A loop tyrosine, flanked by a lysine and a glycine, is the most distinctive residue of this site on the target, a YdhG-like domain-containing protein from Gammaproteobacteria. The binder is a helical minibinder of 67 residues.

Target sequence: MTDPCIQALLQDWQQTSPELHALAVAIRESVHAIAPEASEQVKYGGLLFSHPNGKDEGFCGIFVYTSHCSVEFGRGAELPNPHQQLQGKGKYRRHIKLNSLADIQTSHLTETLQAAWLLVNQ

Starting binder sequence: NFENSPSGQEFRAQLEALSDEELLAKYRDYLQFREDAGEEAAKENPALQAHIEILEELVDERILLPQ

Folding the sequences together gives this model.
Amino acid sequence: MTDPCIQALLQDWQQTSPELHALAVAIRESVHAIAPEASEQVKYGGLLFSHPNGKDEGFCGIFVYTSHCSVEFGRGAELPNPHQQLQGKGKYRRHIKLNSLADIQTSHLTETLQAAWLLVNQ
Amino acid sequence: NFENSPSGQEFRAQLEALSDEELLAKYRDYLQFREDAGEEAAKENPALQAHIEILEELVDERILLPQ
């Protein structure tokens, strides 16, 4: 069973936007597949994934916004961006915007998640 | 509203277990995250705003209104 806070946030998302909730769940499954040992917590209104040592919160986070999902990378500026899918103008953070399940593939999300996981494992 | 939603209730329960120092640190951390996200992105995230409001309420009760 997952953390009660995680379950409660998923319930809130489902009640607010069933379609974006389903997308967030699919993204979460991709994160779990790539980084099964990552720790997961509710933080900042989203699901944050970090190295199990708890020292680096820079892996990724899943957020359900009003009109889309966002996968946020705290160390996004350090990631390769060969498909031009990482967006953001900040000094460190980058994100990938997703509107539908198809965007998981077309955004190359898995490739970026793999790179971000390698980065925080250094 | 999100403050009284399931996630708001669970968040409040977690905060009640924190020391005053831990509560303040979490509050400052959430405010910094909101500032870094910028005003437009913060408006897109109602769960964040609700959790900040819960933090403010508890900081008020435990730290700013001592007795």

All structures and effects on binding are computed predictions, not measurements. Residues belong to the binder unless marked as the target's. Each design derives from the parent sequence, the best one so far.

## Design 1

Ser7Asp with Leu48Ile sharply lowers predicted affinity. In the parent sequence, Ser7 in helix 1 lies against target Ala8 and Leu9 and hydrogen-bonds to target Asp12, while Leu48 in helix 4 touches target Tyr44. The variant cannot be placed reliably. Repulsion between the aspartates is plausible, but neither mutation is isolated.

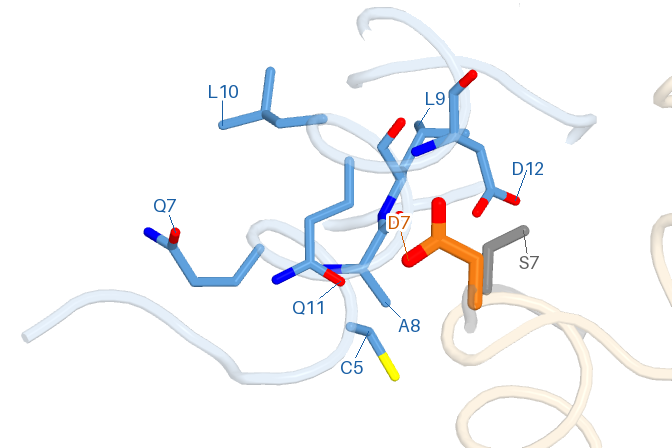
Ser7Asp overlaid on the parent pose near target Ala8, Leu9 and Asp12, with the old side chain gray, the new one orange and target residues blue. Throughout, dashed lines are the polar contacts of just the one model drawn; some don't hold up in repeat predictions, and the text doesn't count them.

## Design 2

For the Ser5Asn and Tyr30Trp variant, predicted binding strength shrinks. Loop residue Asn5 touches target Asp12 without serine's hydrogen bond. In helix 2, Trp30 still meets target Lys43 and Tyr44 but, lacking a hydroxyl, loses the bond to the latter's backbone. Asn45 also loses its bond there, suggesting that packing cannot replace these polar contacts.

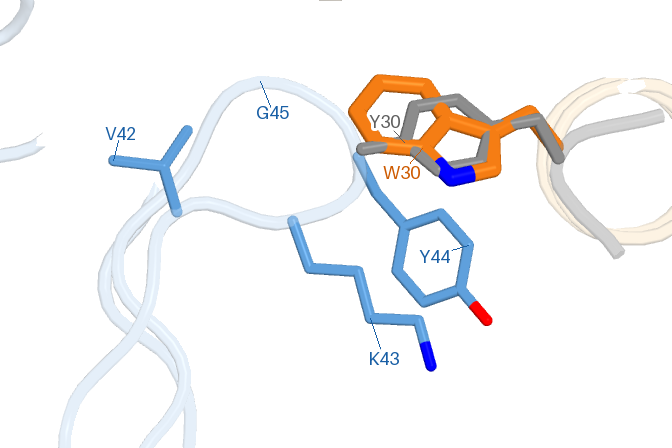
Tyr30Trp beside target Lys43 and Tyr44.

## Design 3

Ser7Asp with Glu44Val is predicted to leave the binder far less able to bind. Glu44 in helix 3 normally rests on target Tyr65 and shares a backbone hydrogen bond with target Thr66. No dependable pose emerges. The recurrence of Ser7Asp fits charge repulsion, although valine may contribute.

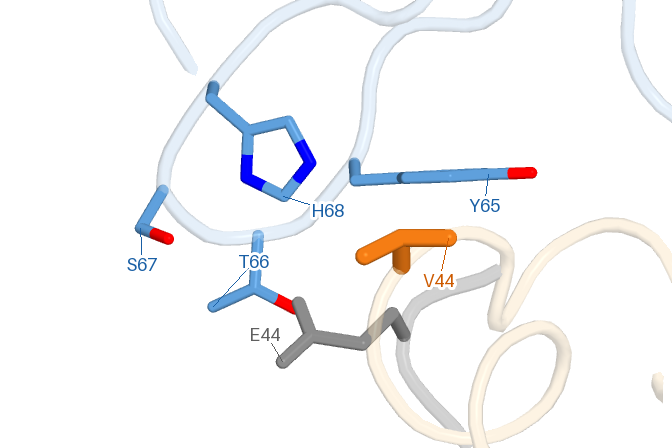
Glu44Val overlaid on the parent pose near target Tyr65 and Thr66.

## Design 4

Modelled binding, given Glu10Ile and Phe33Ala, drops steeply. In helix 1, Ile10 retains target Pro4 and Cys5 but loses target Ala8, and Gln14 leaves target Cys5. In helix 2, Ala33 keeps target Tyr44 but no longer reaches target Phe63, probably leaving a gap where aromatic rings met.

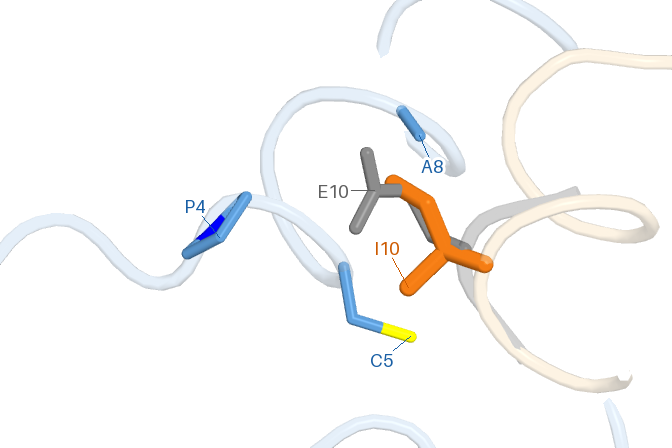
Glu10Ile beside target Pro4, Cys5 and Ala8.

## Design 5

Predicted binding with Ser7Gln and Gly8Phe worsens. Gln7 keeps a side-chain hydrogen bond to target Asp12 but loses the backbone one, along with contact to target Ala8. Phe8 finds no lasting partner. Glu44 loses its bond to target Thr66 and Ala47 leaves target Gly45, so the added bulk may displace the binder.

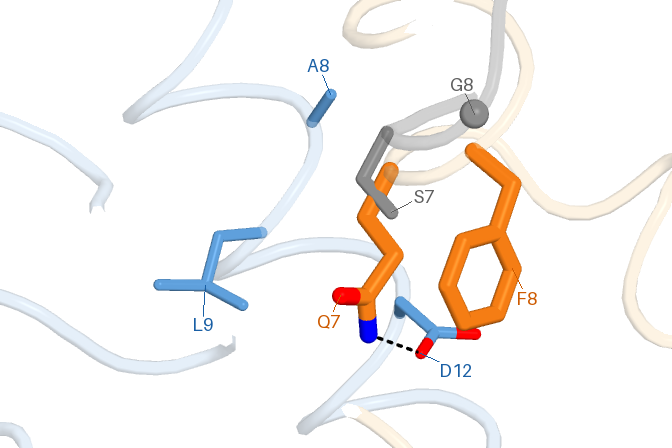
Ser7Gln and Gly8Phe near target Ala8, Leu9 and Asp12.

## Design 6

Ser7Ile with Glu10Phe lowers computed affinity. Phe10 keeps glutamate's packing partners. Ile7 adds contact with target Cys5 but forfeits serine's hydrogen bonds to target Asp12, while Ser5, Pro6 and Gln14 also lose interactions. Extra hydrophobic surface apparently does not compensate.

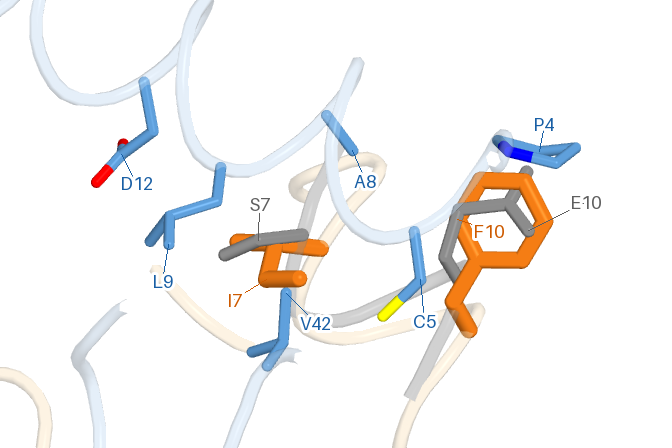
Ser7Ile and Glu10Phe near target Pro4, Cys5, Ala8 and Asp12.

## Design 7

For the Phe33Tyr and Asp60Gln variant, predicted binding strength grows. Tyr33 stays on target Tyr44, exchanges target Phe63 for target Arg93, and gains a hydrogen bond to target Glu72. Position 60 in helix 4 makes no persistent contact before or after, so the new hydroxyl is the likelier, though unproven, cause. Both mutations enter the parent sequence.

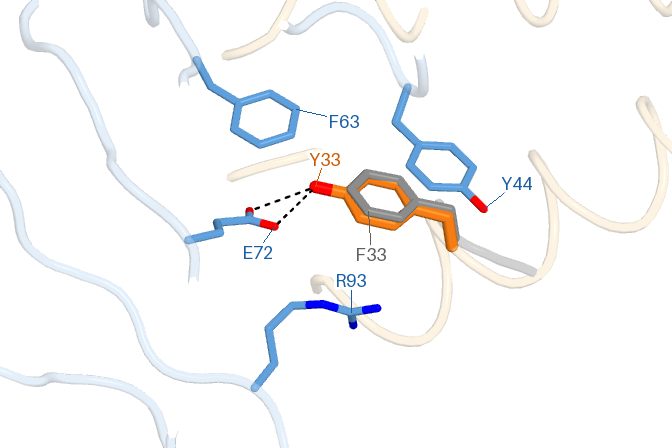
Phe33Tyr among target Tyr44, Phe63, Glu72 and Arg93.

## Design 8

Asp29Glu with Tyr30Leu is expected to leave the binder much less able to bind. In helix 2, the longer Glu29 preserves the salt bridge to target Lys43, but loses the hydrogen bond to target Tyr44 and approaches another glutamate's like charge. Leu30 gives up contact with target Lys43 and the bond to the backbone of target Tyr44. Either mutation could be responsible.

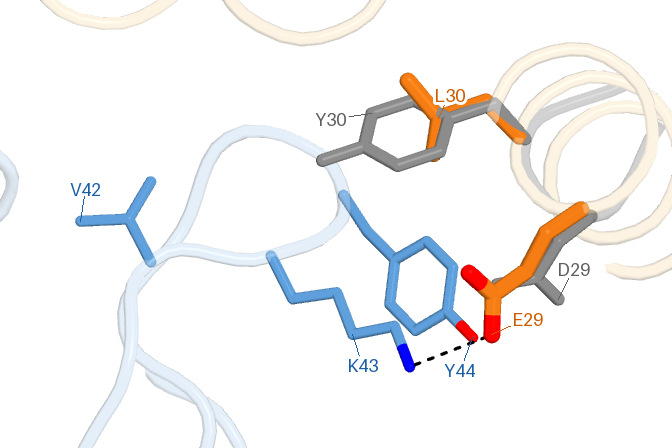
Asp29Glu and Tyr30Leu beside target Lys43 and Tyr44.

## Design 9

Computed binding, given Asp29Val and Glu44Val, drops sharply. The variant has no trustworthy pose, so any explanation is inferred. Valine can reproduce neither the salt bridge from Asp29 to target Lys43 nor its hydrogen bond to target Tyr44, and branching at position 44 may disturb backbone pairing with target Thr66.

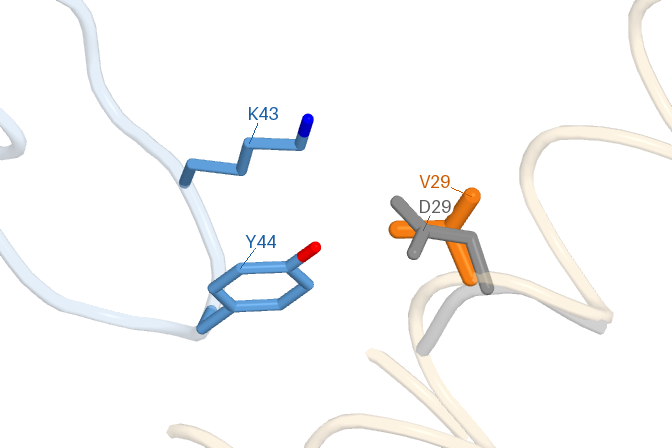
Asp29Val overlaid on the parent pose near target Lys43 and Tyr44.

## Design 10

Predicted binding with Tyr33Leu and Glu44Arg worsens greatly. The binder's placement is uncertain, leaving no contacts to compare. Leucine lacks the ring that lay against target Tyr44 and Arg93 and the hydroxyl that bonded to target Glu72, while arginine reverses the charge beside target Tyr65.

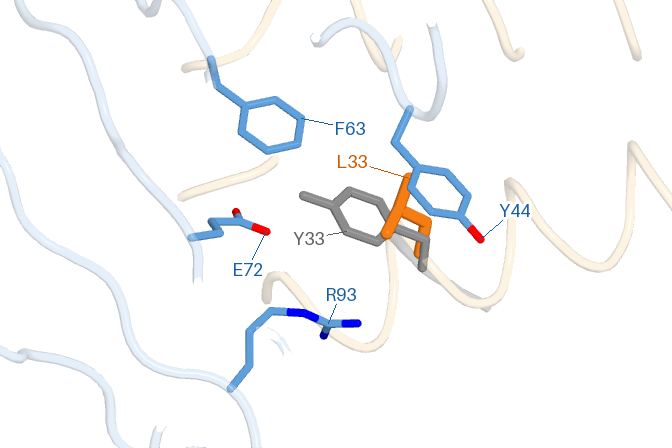
Tyr33Leu overlaid on the parent pose near target Tyr44, Glu72 and Arg93.

## Design 11

Glu10Ile with Glu40Gly keeps predicted affinity about unchanged. Ile10 again loses target Ala8, and position 40 in helix 3 has no stable partner either way. Elsewhere, Tyr33 and Pro46 gain contacts while Pro6, Gln14 and Asn45 lose some. This tolerance suggests that Phe33Ala was the costlier mutation in design 4. The parent sequence stands.

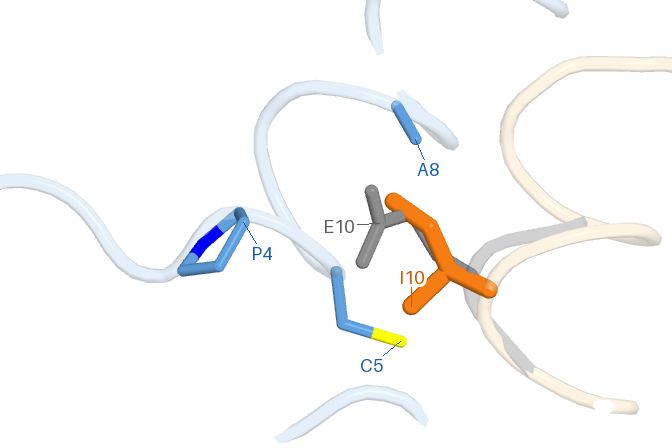
Glu10Ile near target Pro4, Cys5 and Ala8.

## Design 12

For the Tyr33Ile and Ala37Leu variant, modelled binding strength shrinks severely. Ile33 retains target Tyr44 but loses target Glu72 and Arg93, and Leu37 in helix 2 only grazes target Tyr65, where alanine had no regular contact. Ser7 and Tyr30 also lose interactions. The result again fits a preference for an aromatic ring at position 33.

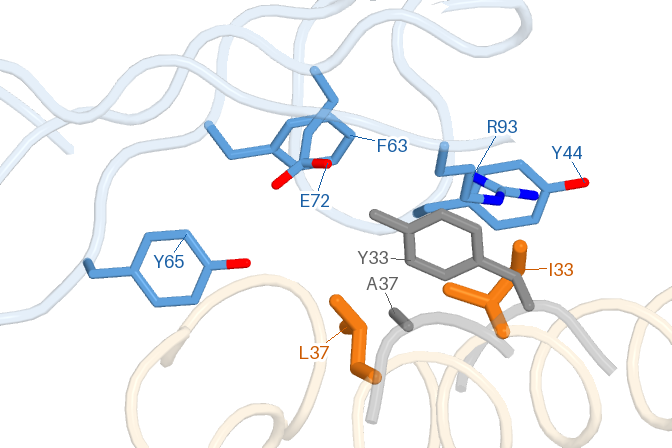
Tyr33Ile and Ala37Leu near target Tyr44, Tyr65, Glu72 and Arg93.

## Design 13

Pro6Leu with Ser7Ile is predicted to leave the binder less able to bind. Leu6 in helix 1 keeps proline's packing and adds a backbone hydrogen bond to target Asp12. Ile7 reaches target Cys5 and Val42 but lacks serine's side-chain bond to target Asp12. Phe2, Glu44 and Ala47 lose contacts, again suggesting displacement by a bulkier residue 7.

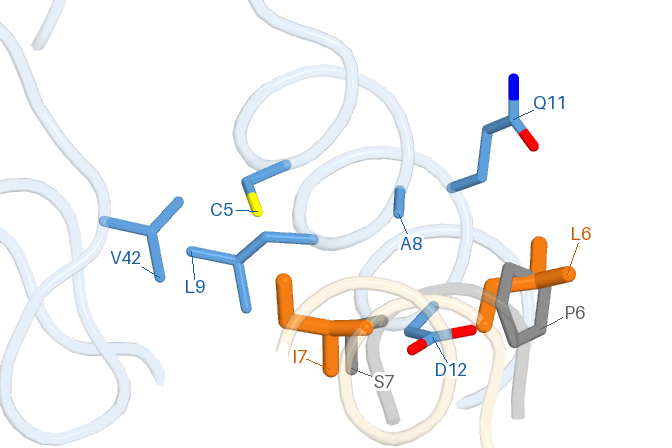
Pro6Leu and Ser7Ile near target Ala8, Gln11, Asp12 and Val42.

## Design 14

Predicted binding, given Pro6Ala and Pro46Leu, rises. Ala6 keeps target Ala8 and loses target Gln11, but its backbone NH, which proline lacks, bonds to target Asp12. Leu46 in helix 4 settles against target Thr66, where proline had no consistent contact. Either gain may matter, and both mutations join the parent sequence.

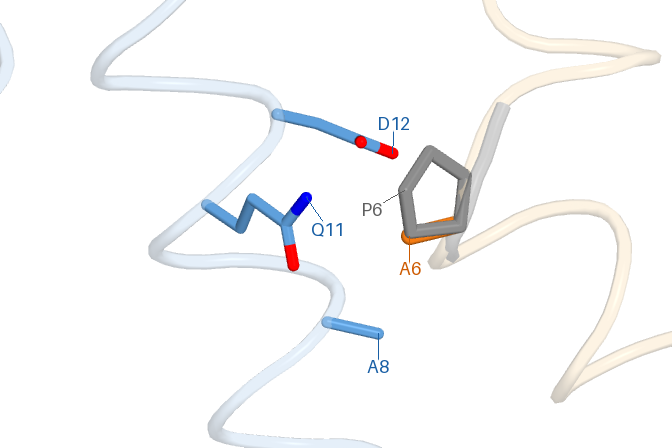
Pro6Ala beside target Ala8, Gln11 and Asp12.

## Design 15

Computed binding with Asp36Glu and Ala47Met roughly holds. In helix 2, Glu36 preserves aspartate's salt bridge to target Arg93. Met47 in helix 4 keeps target Gly45 and adds target Leu9 and Asp12. However, Phe2 leaves target Trp13 and Ser7 loses its side-chain bond to target Asp12, perhaps cancelling the gain. Neither mutation is retained.

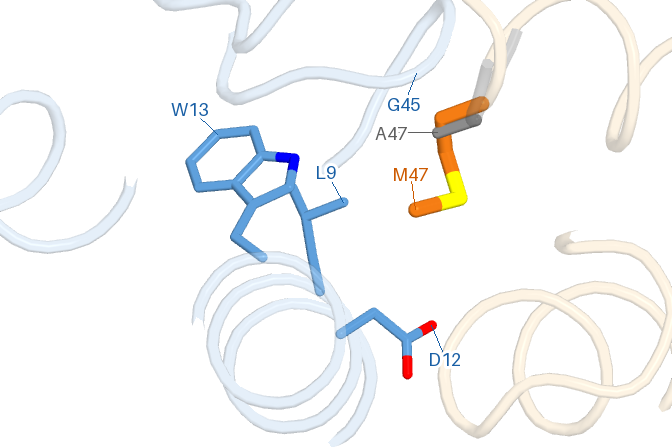
Ala47Met among target Leu9, Asp12, Trp13 and Gly45.

## Design 16

Glu10Leu with Asp36Glu leaves expected affinity about the same. Like isoleucine, Leu10 keeps target Pro4 and Cys5 but loses target Ala8, and Gln14 leaves target Cys5, suggesting that both lost contacts are dispensable. Glu36 again pairs with target Arg93. The parent sequence is kept.

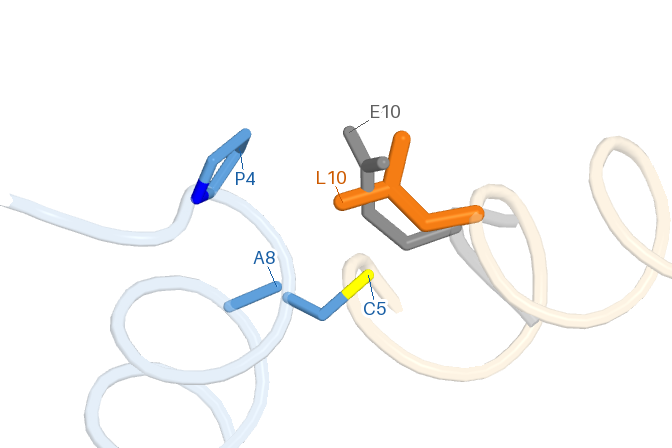
Glu10Leu beside target Pro4, Cys5 and Ala8.

## Design 17

For the Asp29Thr and Ala41Gly variant, predicted binding strength shrinks. The neutral Thr29 touches target Tyr44 but loses the hydrogen bond to it and the salt bridge to target Lys43. Position 41 in helix 3 merely brushes target Tyr65 either way, so the missing carboxylate is the likelier cause, although glycine may loosen the helix.

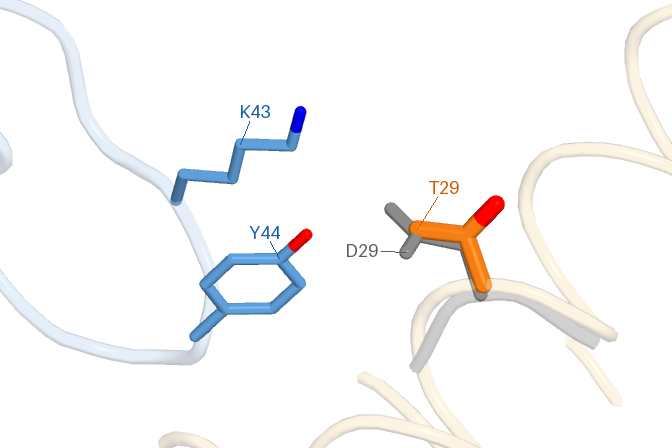
Asp29Thr beside target Lys43 and Tyr44.

## Final design and target preferences

Design 14 is the best overall, with far better predicted binding than the start. It carries Pro6Ala, Phe33Tyr, Pro46Leu and Asp60Gln.

Final sequence: NFENSASGQEFRAQLEALSDEELLAKYRDYLQYREDAGEEAAKENLALQAHIEILEELVQERILLPQ

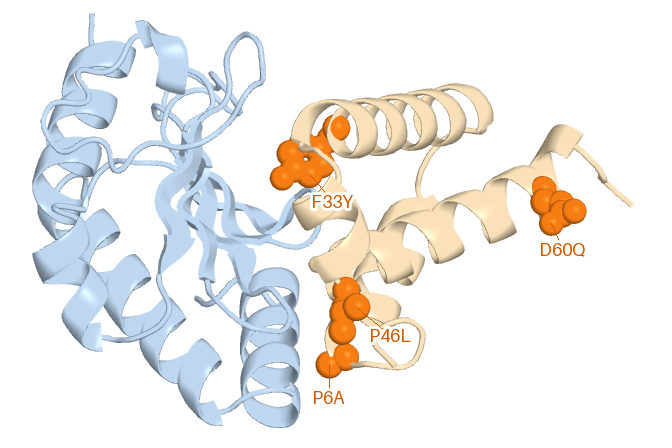
The final complex, with the target pale blue, the binder pale orange and side chains that differ from the start as orange spheres.

The predictions favor surrounding target Tyr44 with packing and hydrogen bonds. This calls for aspartate at 29, which also pairs with target Lys43, tyrosine at 30, and an aromatic ring at 33, preferably tyrosine to reach target Glu72. Asn45 and Leu48 complete this patch. Target Asp12 is best met by serines at 5 and 7 and, apparently, a free backbone NH at 6.

Glu44 and Leu46 cover target Tyr65 and Thr66, and in the final model Glu40 reaches target His68 and Lys97, though their separate contributions are unknown. Position 36 accepts either acidic residue opposite target Arg93, and position 10 tolerates leucine or isoleucine.

With the caveat that all mutations come in pairs, the predictions favor avoiding negative charge or bulk at 7, aliphatic residues at 33, and replacement of Asp29, Tyr30 or Glu44.